Engineer: The target is a Geodermatophilus sabuli protein containing a tetracycline repressor TetR C-terminal domain. The site is mostly helical, with hydrophobic patches among charged residues.

The target sequence is: MGPGNLAWLDRGLAALEDTPLDDGQRIAVLMGLLPMVHGQARFTVDLERGYAADPEGAGRGYGATLGSLLDPDRFPALARAVTAGVFDAAPPGDAGELGSELDTGFRFALGCYLDGVAAVIARSANRSPARPGG

The starting design, an 81-residue minibinder, is: MSDFLKRKYIKLYEKLLKEIKEAFDEYPDDKDGVRPVAYALAVALYHYVRYIAEDSDDEEIDELLEEFEEVFDDIREEFED

Predicted structure:
Amino acid sequence: MGPGNLAWLDRGLAALEDTPLDDGQRIAVLMGLLPMVHGQARFTVDLERGYAADPEGAGRGYGATLGSLLDPDRFPALARAVTAGVFDAAPPGDAGELGSELDTGFRFALGCYLDGVAAVIARSANRSPARPGG
Amino acid sequence: MSDFLKRKYIKLYEKLLKEIKEAFDEYPDDKDGVRPVAYALAVALYHYVRYIAEDSDDEEIDELLEEFEEVFDDIREEFED
Repeated sequence: MGPGNLAWLDRGLAALEDTPLDDGQRIAVLMGLLPMVHGQARFTVDLERGYAADPEGAGRGYGATLGSLLDPDRFPALARAVTAGVFDAAPPGDAGELGSELDTGFRFALGCYLDGVAAVIARSANRSPARPGG
Repeated sequence: MSDFLKRKYIKLYEKLLKEIKEAFDEYPDDKDGVRPVAYALAVALYHYVRYIAEDSDDEEIDELLEEFEEVFDDIREEFED
């Protein structure tokens, strides 16, 4: 890992200097968020490669395979997710033409993450630890 | 990483950066530091993409990097305003 791998962290920390987060929280936020982006991109590439390698079933990706092997009595929640299409991929195309379910998942997770940070910031602003009583 | 995979990743990172821009635009300016968090993610991604593209001589990667950087520049301009 060369110096370029640290630049993203250093510049991200610099961008957070004006926030009420402490240094440990700033690092934790960045170390959580960038892997989320990379993981989404890697998952998408793996799905596209699976479609290209399967001469018969472009739509027989992870979800279809999981569904055919799944014991719904043992894994009822996962079976419902498979039936709902959570693991379905868009038909093969350009890398930027992901299925709407995958894009929606990333946006949802990012929004949850940012809302969580907002809640932490709001709780810090509302605390009154200096009250007499101790 | 092969140039083929680099091109795939840069296209996908651009799409994800646009999602980060949308999240950035949704937070009002008066939130205590939340907009800088979304901006910091964009900054981190920008430097990461430049790092993975740095060793390539491929002309298509140069074009994709320019497109990615235009999206980042839009975010930076919005944050500075």

Analyst: All structures and binding effects here are computed from modelled interfaces, not measured. Each round mutates the baseline, the best binder so far.

Engineer: Is the Y13L, K15R, V34W variant a weaker or stronger partner?

Analyst: Much weaker, by prediction. In the baseline, binder Tyr13 hydrogen-bonds to target His38, Lys15 pairs with target Asp103, and Val34 rests on target Ala118. Leucine cannot make that hydrogen bond, but the variant has no reliable pose, so the cause is uncertain.

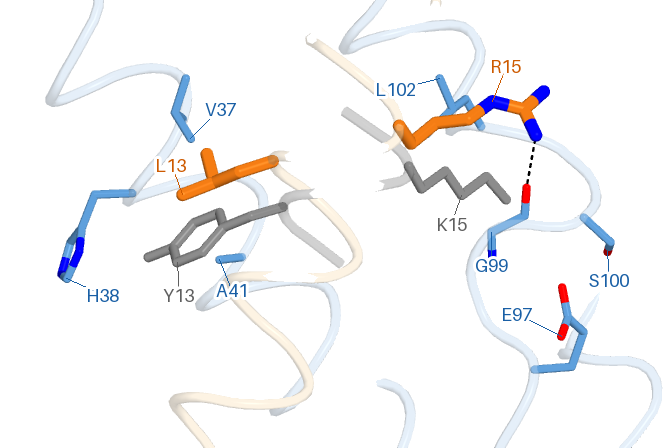
K15R and Y13L near target Val37, His38 and Ala41, with old side chains gray, new ones orange and target residues blue. The close-ups each come from a single predicted structure, whose polar contacts are dashed; a bond that most other predictions lack is treated as absent in the text.

Engineer: True or false: K8E, D25K and D81S would favor binding.

Analyst: False; they are predicted to disfavor it strongly. No dependable pose emerges, but of the replaced residues only Lys8 has a steady contact, a salt bridge with target Glu48. Reversing its charge plausibly brings repulsion.

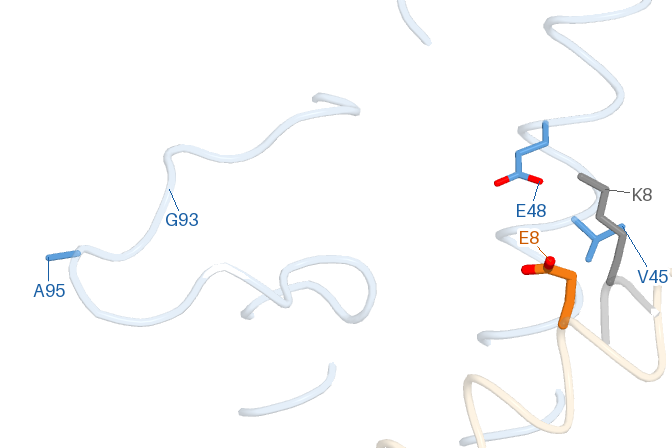
K8E beside target Val45 and Glu48.

Engineer: How do E19S, H47L and Y51F look for binding?

Analyst: Poor; predicted binding deteriorates, and the pose is uncertain. Binder Glu19 lies against target Phe106 and pairs with Arg107, which serine is probably too short to do. His47 gives up a ring that meets target Trp8, while Tyr51 hardly reaches the target.

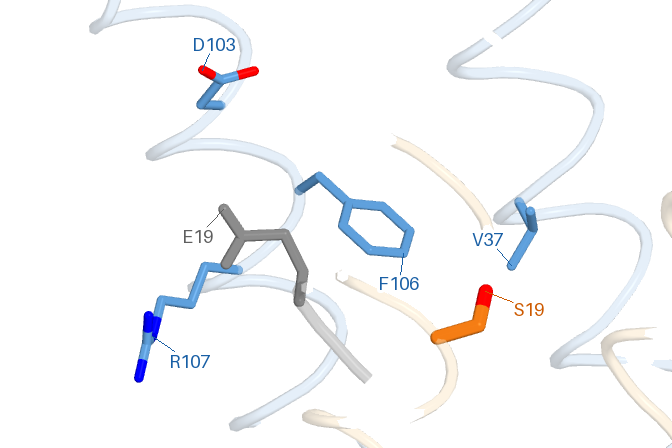
E19S, overlaid on the baseline pose, near target Asp103, Phe106 and Arg107.

Engineer: Do Y9R, Y13M and A40K make a weaker or stronger partner?

Analyst: Far weaker, the modelling suggests, without settling on a pose. The binder's Tyr9 and Tyr13 normally cover the target helix around Ala41. Its Ala40 sits against target Gly12, where lysine may not fit.

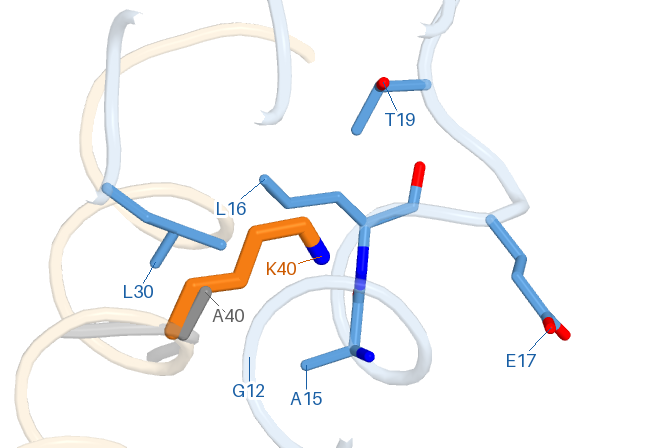
A40K, overlaid on the baseline pose, near target Gly12, Ala15 and Leu16.

Engineer: True or false: E22D, L41Y and Y51I would help binding.

Analyst: False; they are expected to hinder it. With no trustworthy pose, explanations are tentative. Aspartate may fall short of Glu22's salt bridge to target Arg107, and tyrosine may crowd target Leu33 and Val37, where Leu41 nestles.

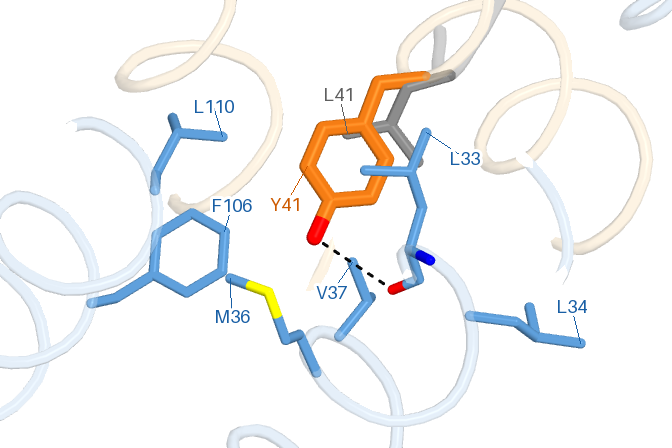
L41Y among target Leu33, Leu34 and Val37.

Engineer: How do K11M, Y13S and L41P look?

Analyst: Poor, with weaker predicted binding and an unresolved pose. Binder Lys11 only grazes the target, but serine removes Tyr13's ring, and proline both replaces Leu41's hydrophobic contact and could distort the second helix.

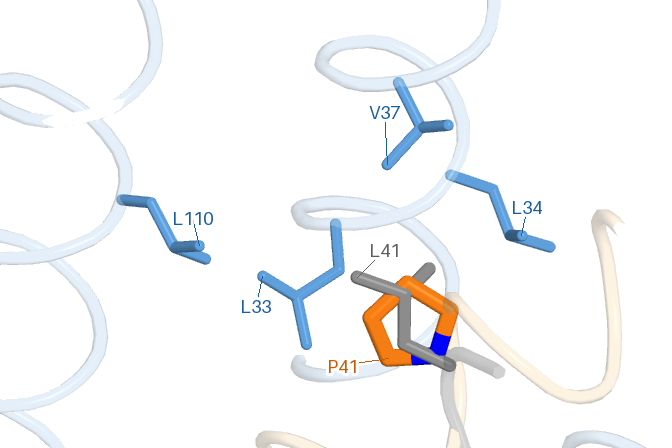
L41P near target Leu33, Leu34 and Val37.

Engineer: Is the E19Y, Y27R, V37I variant weaker or stronger?

Analyst: Much stronger, the predictions say, and it becomes the baseline. Tyr19 gives up the salt bridge to target Arg107 but lies across Asp103, Phe106 and Arg107, hydrogen-bonding to Asp103. Arg27 turns a hydrogen bond with target Asp115 into a salt bridge. Ile37 keeps target Leu114 and trades Leu16 for Val117 and Ile121. The pose also shifts, bringing binder Tyr48 onto target Trp8, so no single mutation can take credit.

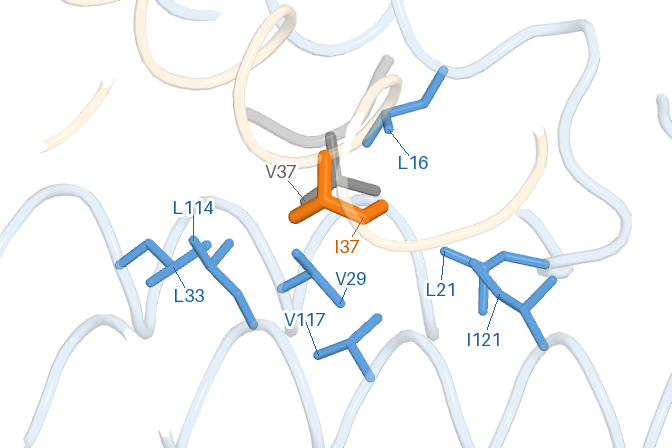
V37I among target Leu16, Leu114, Val117 and Ile121.

Engineer: True or false: L12Q, Y48W and D62K would favor binding.

Analyst: True, as modelled, and all three carry forward. Gln12 retains leucine's packing on target Ala41 and Thr44 while its amide adds a hydrogen bond to Glu48. Trp48 presents a larger ring to the same target Trp8 and His38. Either could help; position 62 has no steady contact before or after.

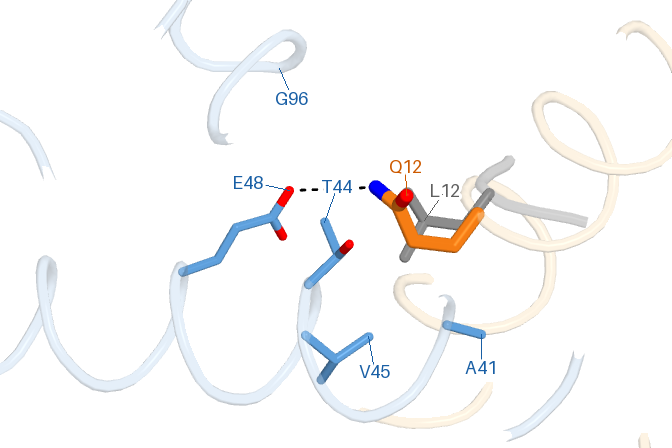
L12Q beside target Ala41, Thr44 and Glu48.

Engineer: How do K15H, Y19E and A40T look for binding?

Analyst: Very poor; predicted binding drops sharply. His15 reduces a salt bridge with target Asp103 to a hydrogen bond. Glu19 regains the pairing with target Arg107 but leaves Asp103. Thr40 meets target Trp8, Gly12 and Leu30 instead of Ala15 and Leu16, and binder Trp48 loses Trp8, suggesting the second helix is displaced.

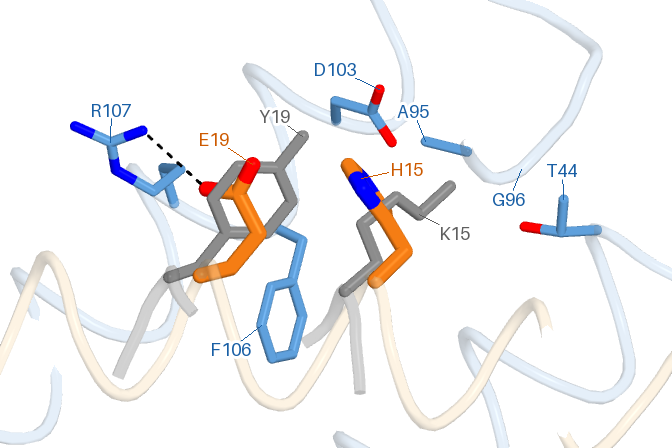
Y19E and K15H near target Asp103, Phe106 and Arg107.

Engineer: Do L16I, A23Y and L45S give a weaker or stronger partner?

Analyst: Far weaker, in the prediction. Ile16 reaches target Leu110 but loses Gln40 and Ala41, and Ser45 abandons leucine's contact with target Val37. Tyr23 settles on target Leu114, which alanine only brushes, and hydrogen-bonds to Asp115. That apparently cannot offset the thinner central packing.

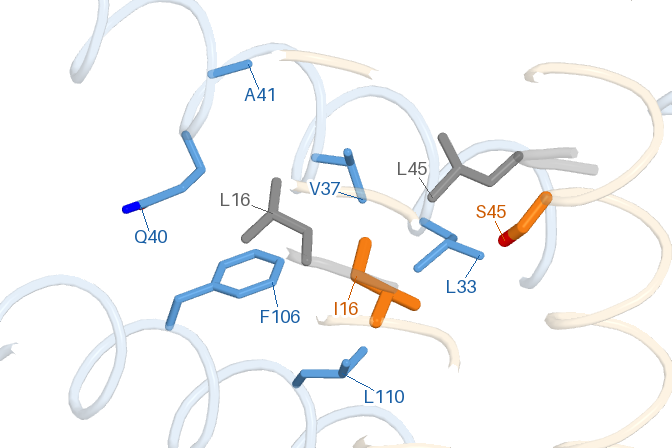
L16I and L45S around target Leu33, Val37 and Phe106.

Engineer: True or false: Y19I, I37V and H47Y would improve binding.

Analyst: False; predicted binding is essentially unaffected, and the baseline stays. Ile19 covers the same target residues as tyrosine without the hydrogen bond, hinting that packing matters more there. Val37 swaps target Val117 and Ile121 for Leu16, and Tyr47 preserves histidine's contacts with target Ala7, Trp8 and Arg11.

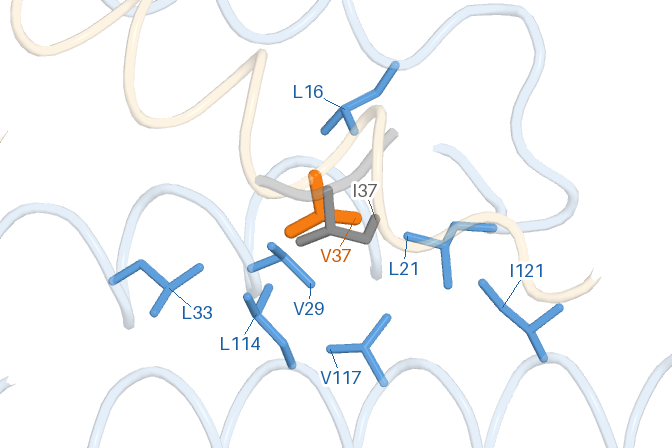
I37V among target Leu16, Leu114, Val117 and Ile121.

Engineer: How do L5R, Y19W and I37M look?

Analyst: Very poor, with a large predicted loss. Leu5 rests against target Arg49, so arginine puts like charges together there, a likely penalty. Trp19 holds target Phe106 and Arg107 but loses Asp103, while Met37 gains target Leu16 and Val29 at the expense of Ile121.

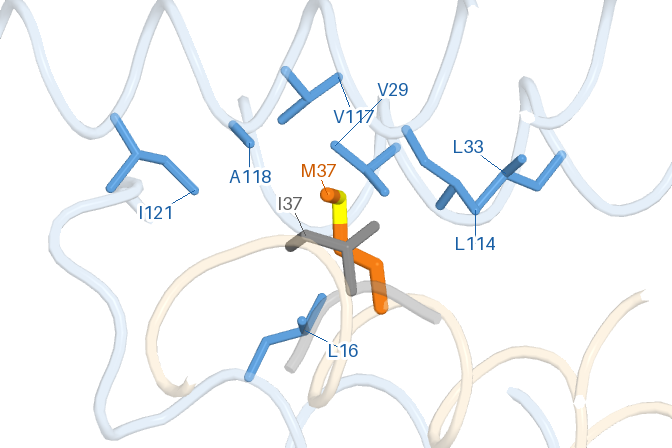
I37M among target Leu16, Val29, Leu114 and Val117.

Engineer: Is the Y13S, I37V, L45E variant weaker or stronger?

Analyst: Weaker, it appears from the modelling. Ser13 loses target Val37 and His38 and just skims Ala41. Glu45 picks up a hydrogen bond to His38 but places a charge against that hydrophobic valine. Binder Val37 loses target Ile121, though it is tolerated in the previous unchanged-binding round, so the other mutations are likelier causes.

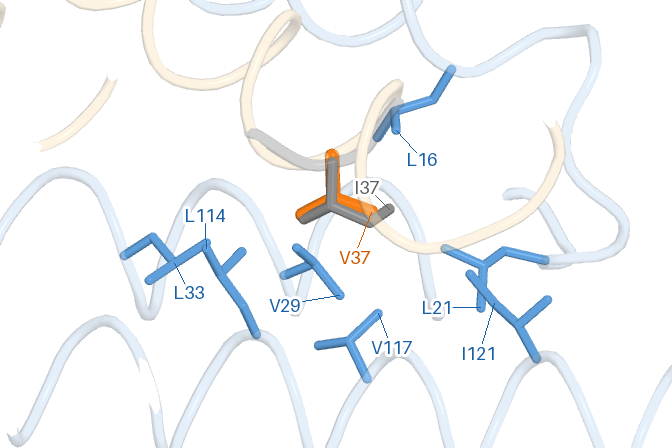
I37V near target Leu114, Val117 and Ile121.

Engineer: True or false: Y9I, Y19N and A44Q would favor binding.

Analyst: False; the predicted effect is strongly unfavorable. Ile9 scarcely reaches target Val45, whereas tyrosine spans Ala41, Arg42 and Val45. Asn19 keeps the hydrogen bond to target Asp103 but not the packing. Gln44 bonds to the backbone of target Trp8, where alanine packs, and may push the helix away, since binder Tyr51 leaves target Gly4 and Asn5.

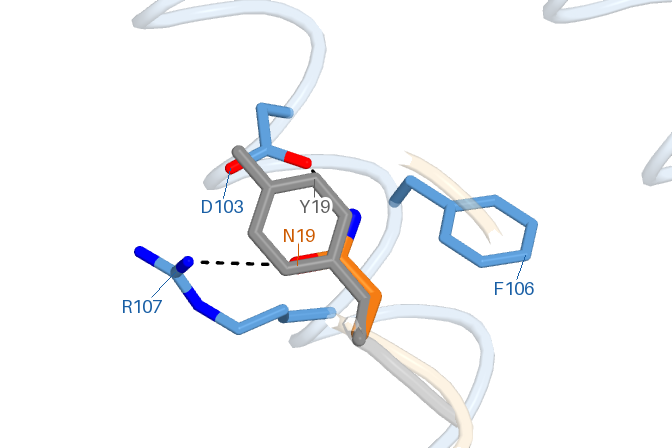
Y19N beside target Asp103, Phe106 and Arg107.

Engineer: How do Q12R, P36D and H47L look for binding?

Analyst: Poor; computed binding deteriorates. Arg12 exchanges the hydrogen bond to target Glu48 for a salt bridge with Asp103. Asp36 loses proline's contact with target Thr19, and Leu47 lets go of target Trp8 and Arg11. The lost packing seems to outweigh the new charge pairing.

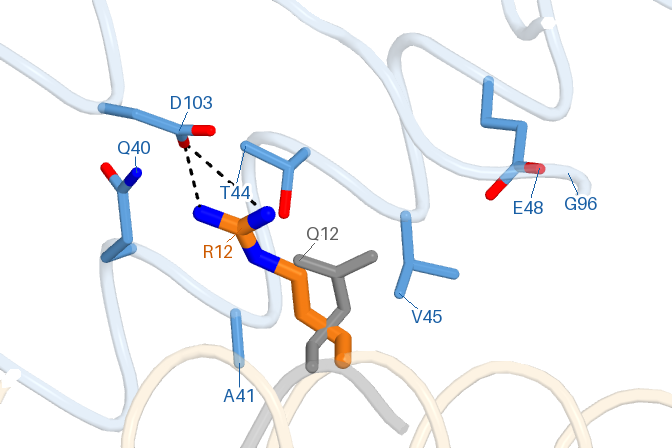
Q12R near target Thr44, Glu48 and Asp103.

Engineer: Do Y13F, A40F and L45W make a weaker or stronger partner?

Analyst: Much weaker, by prediction. Phe13 keeps target Val37 and Ala41 but, lacking the hydroxyl, loses His38. Trp45 extends from Val37 to target Leu34 and His38. Phe40 meets target Trp8, Arg11 and Gly12 rather than Ala15 and Leu16, while binder Pro36 and Tyr39 lose their contacts, as if the ring wedges the helices apart.

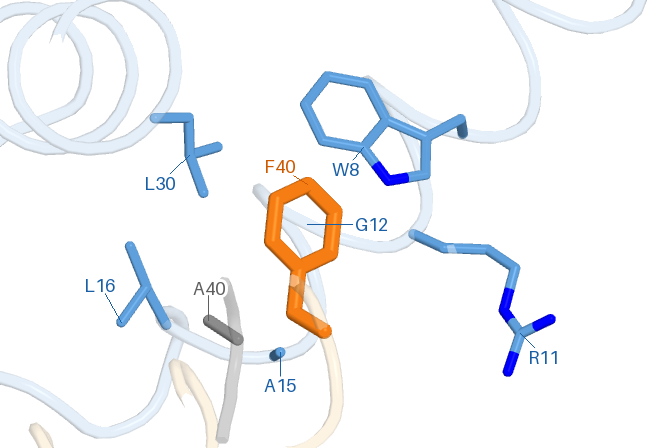
A40F near target Trp8, Arg11, Gly12 and Ala15.

Engineer: Which design is best overall?

Analyst: The one carrying L12Q, E19Y, Y27R, V37I, Y48W and D62K. It has a confidently modelled interface and is predicted to bind far better than the start.

Its sequence is: MSDFLKRKYIKQYEKLLKYIKEAFDERPDDKDGVRPIAYALAVALYHWVRYIAEDSDDEEIKELLEEFEEVFDDIREEFED

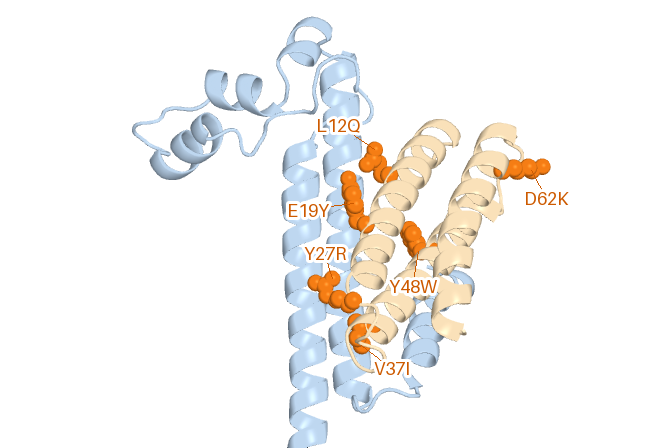
The final complex, with the target pale blue, the binder pale orange and the mutated side chains as orange spheres.

Engineer: What does this target want from a binder?

Analyst: The predictions favor two closely packed helices, though grouped mutations make each preference an inference. On the first, Tyr9, Tyr13 and Leu16 cover the target surface from Val37 to Val45, with Tyr13's hydroxyl reaching His38. Position 19 suits tyrosine or isoleucine, spanning target Asp103, Phe106 and Arg107. Polar partners complement the target's charges: Lys8 and Gln12 for Glu48, Lys15 for Asp103, Glu22 for Arg107 and loop residue Arg27 for Asp115.

On the second helix, they favor isoleucine or valine at 37 against target Leu114, leucines at 41 and 45 against target Val37, small alanines at 40 and 44, and rings at 47 and 48 against target Trp8. They argue against enlarging those alanines, replacing Tyr13, placing like charges opposite target Glu48 or Arg49, and sacrificing packing for an extra polar bond.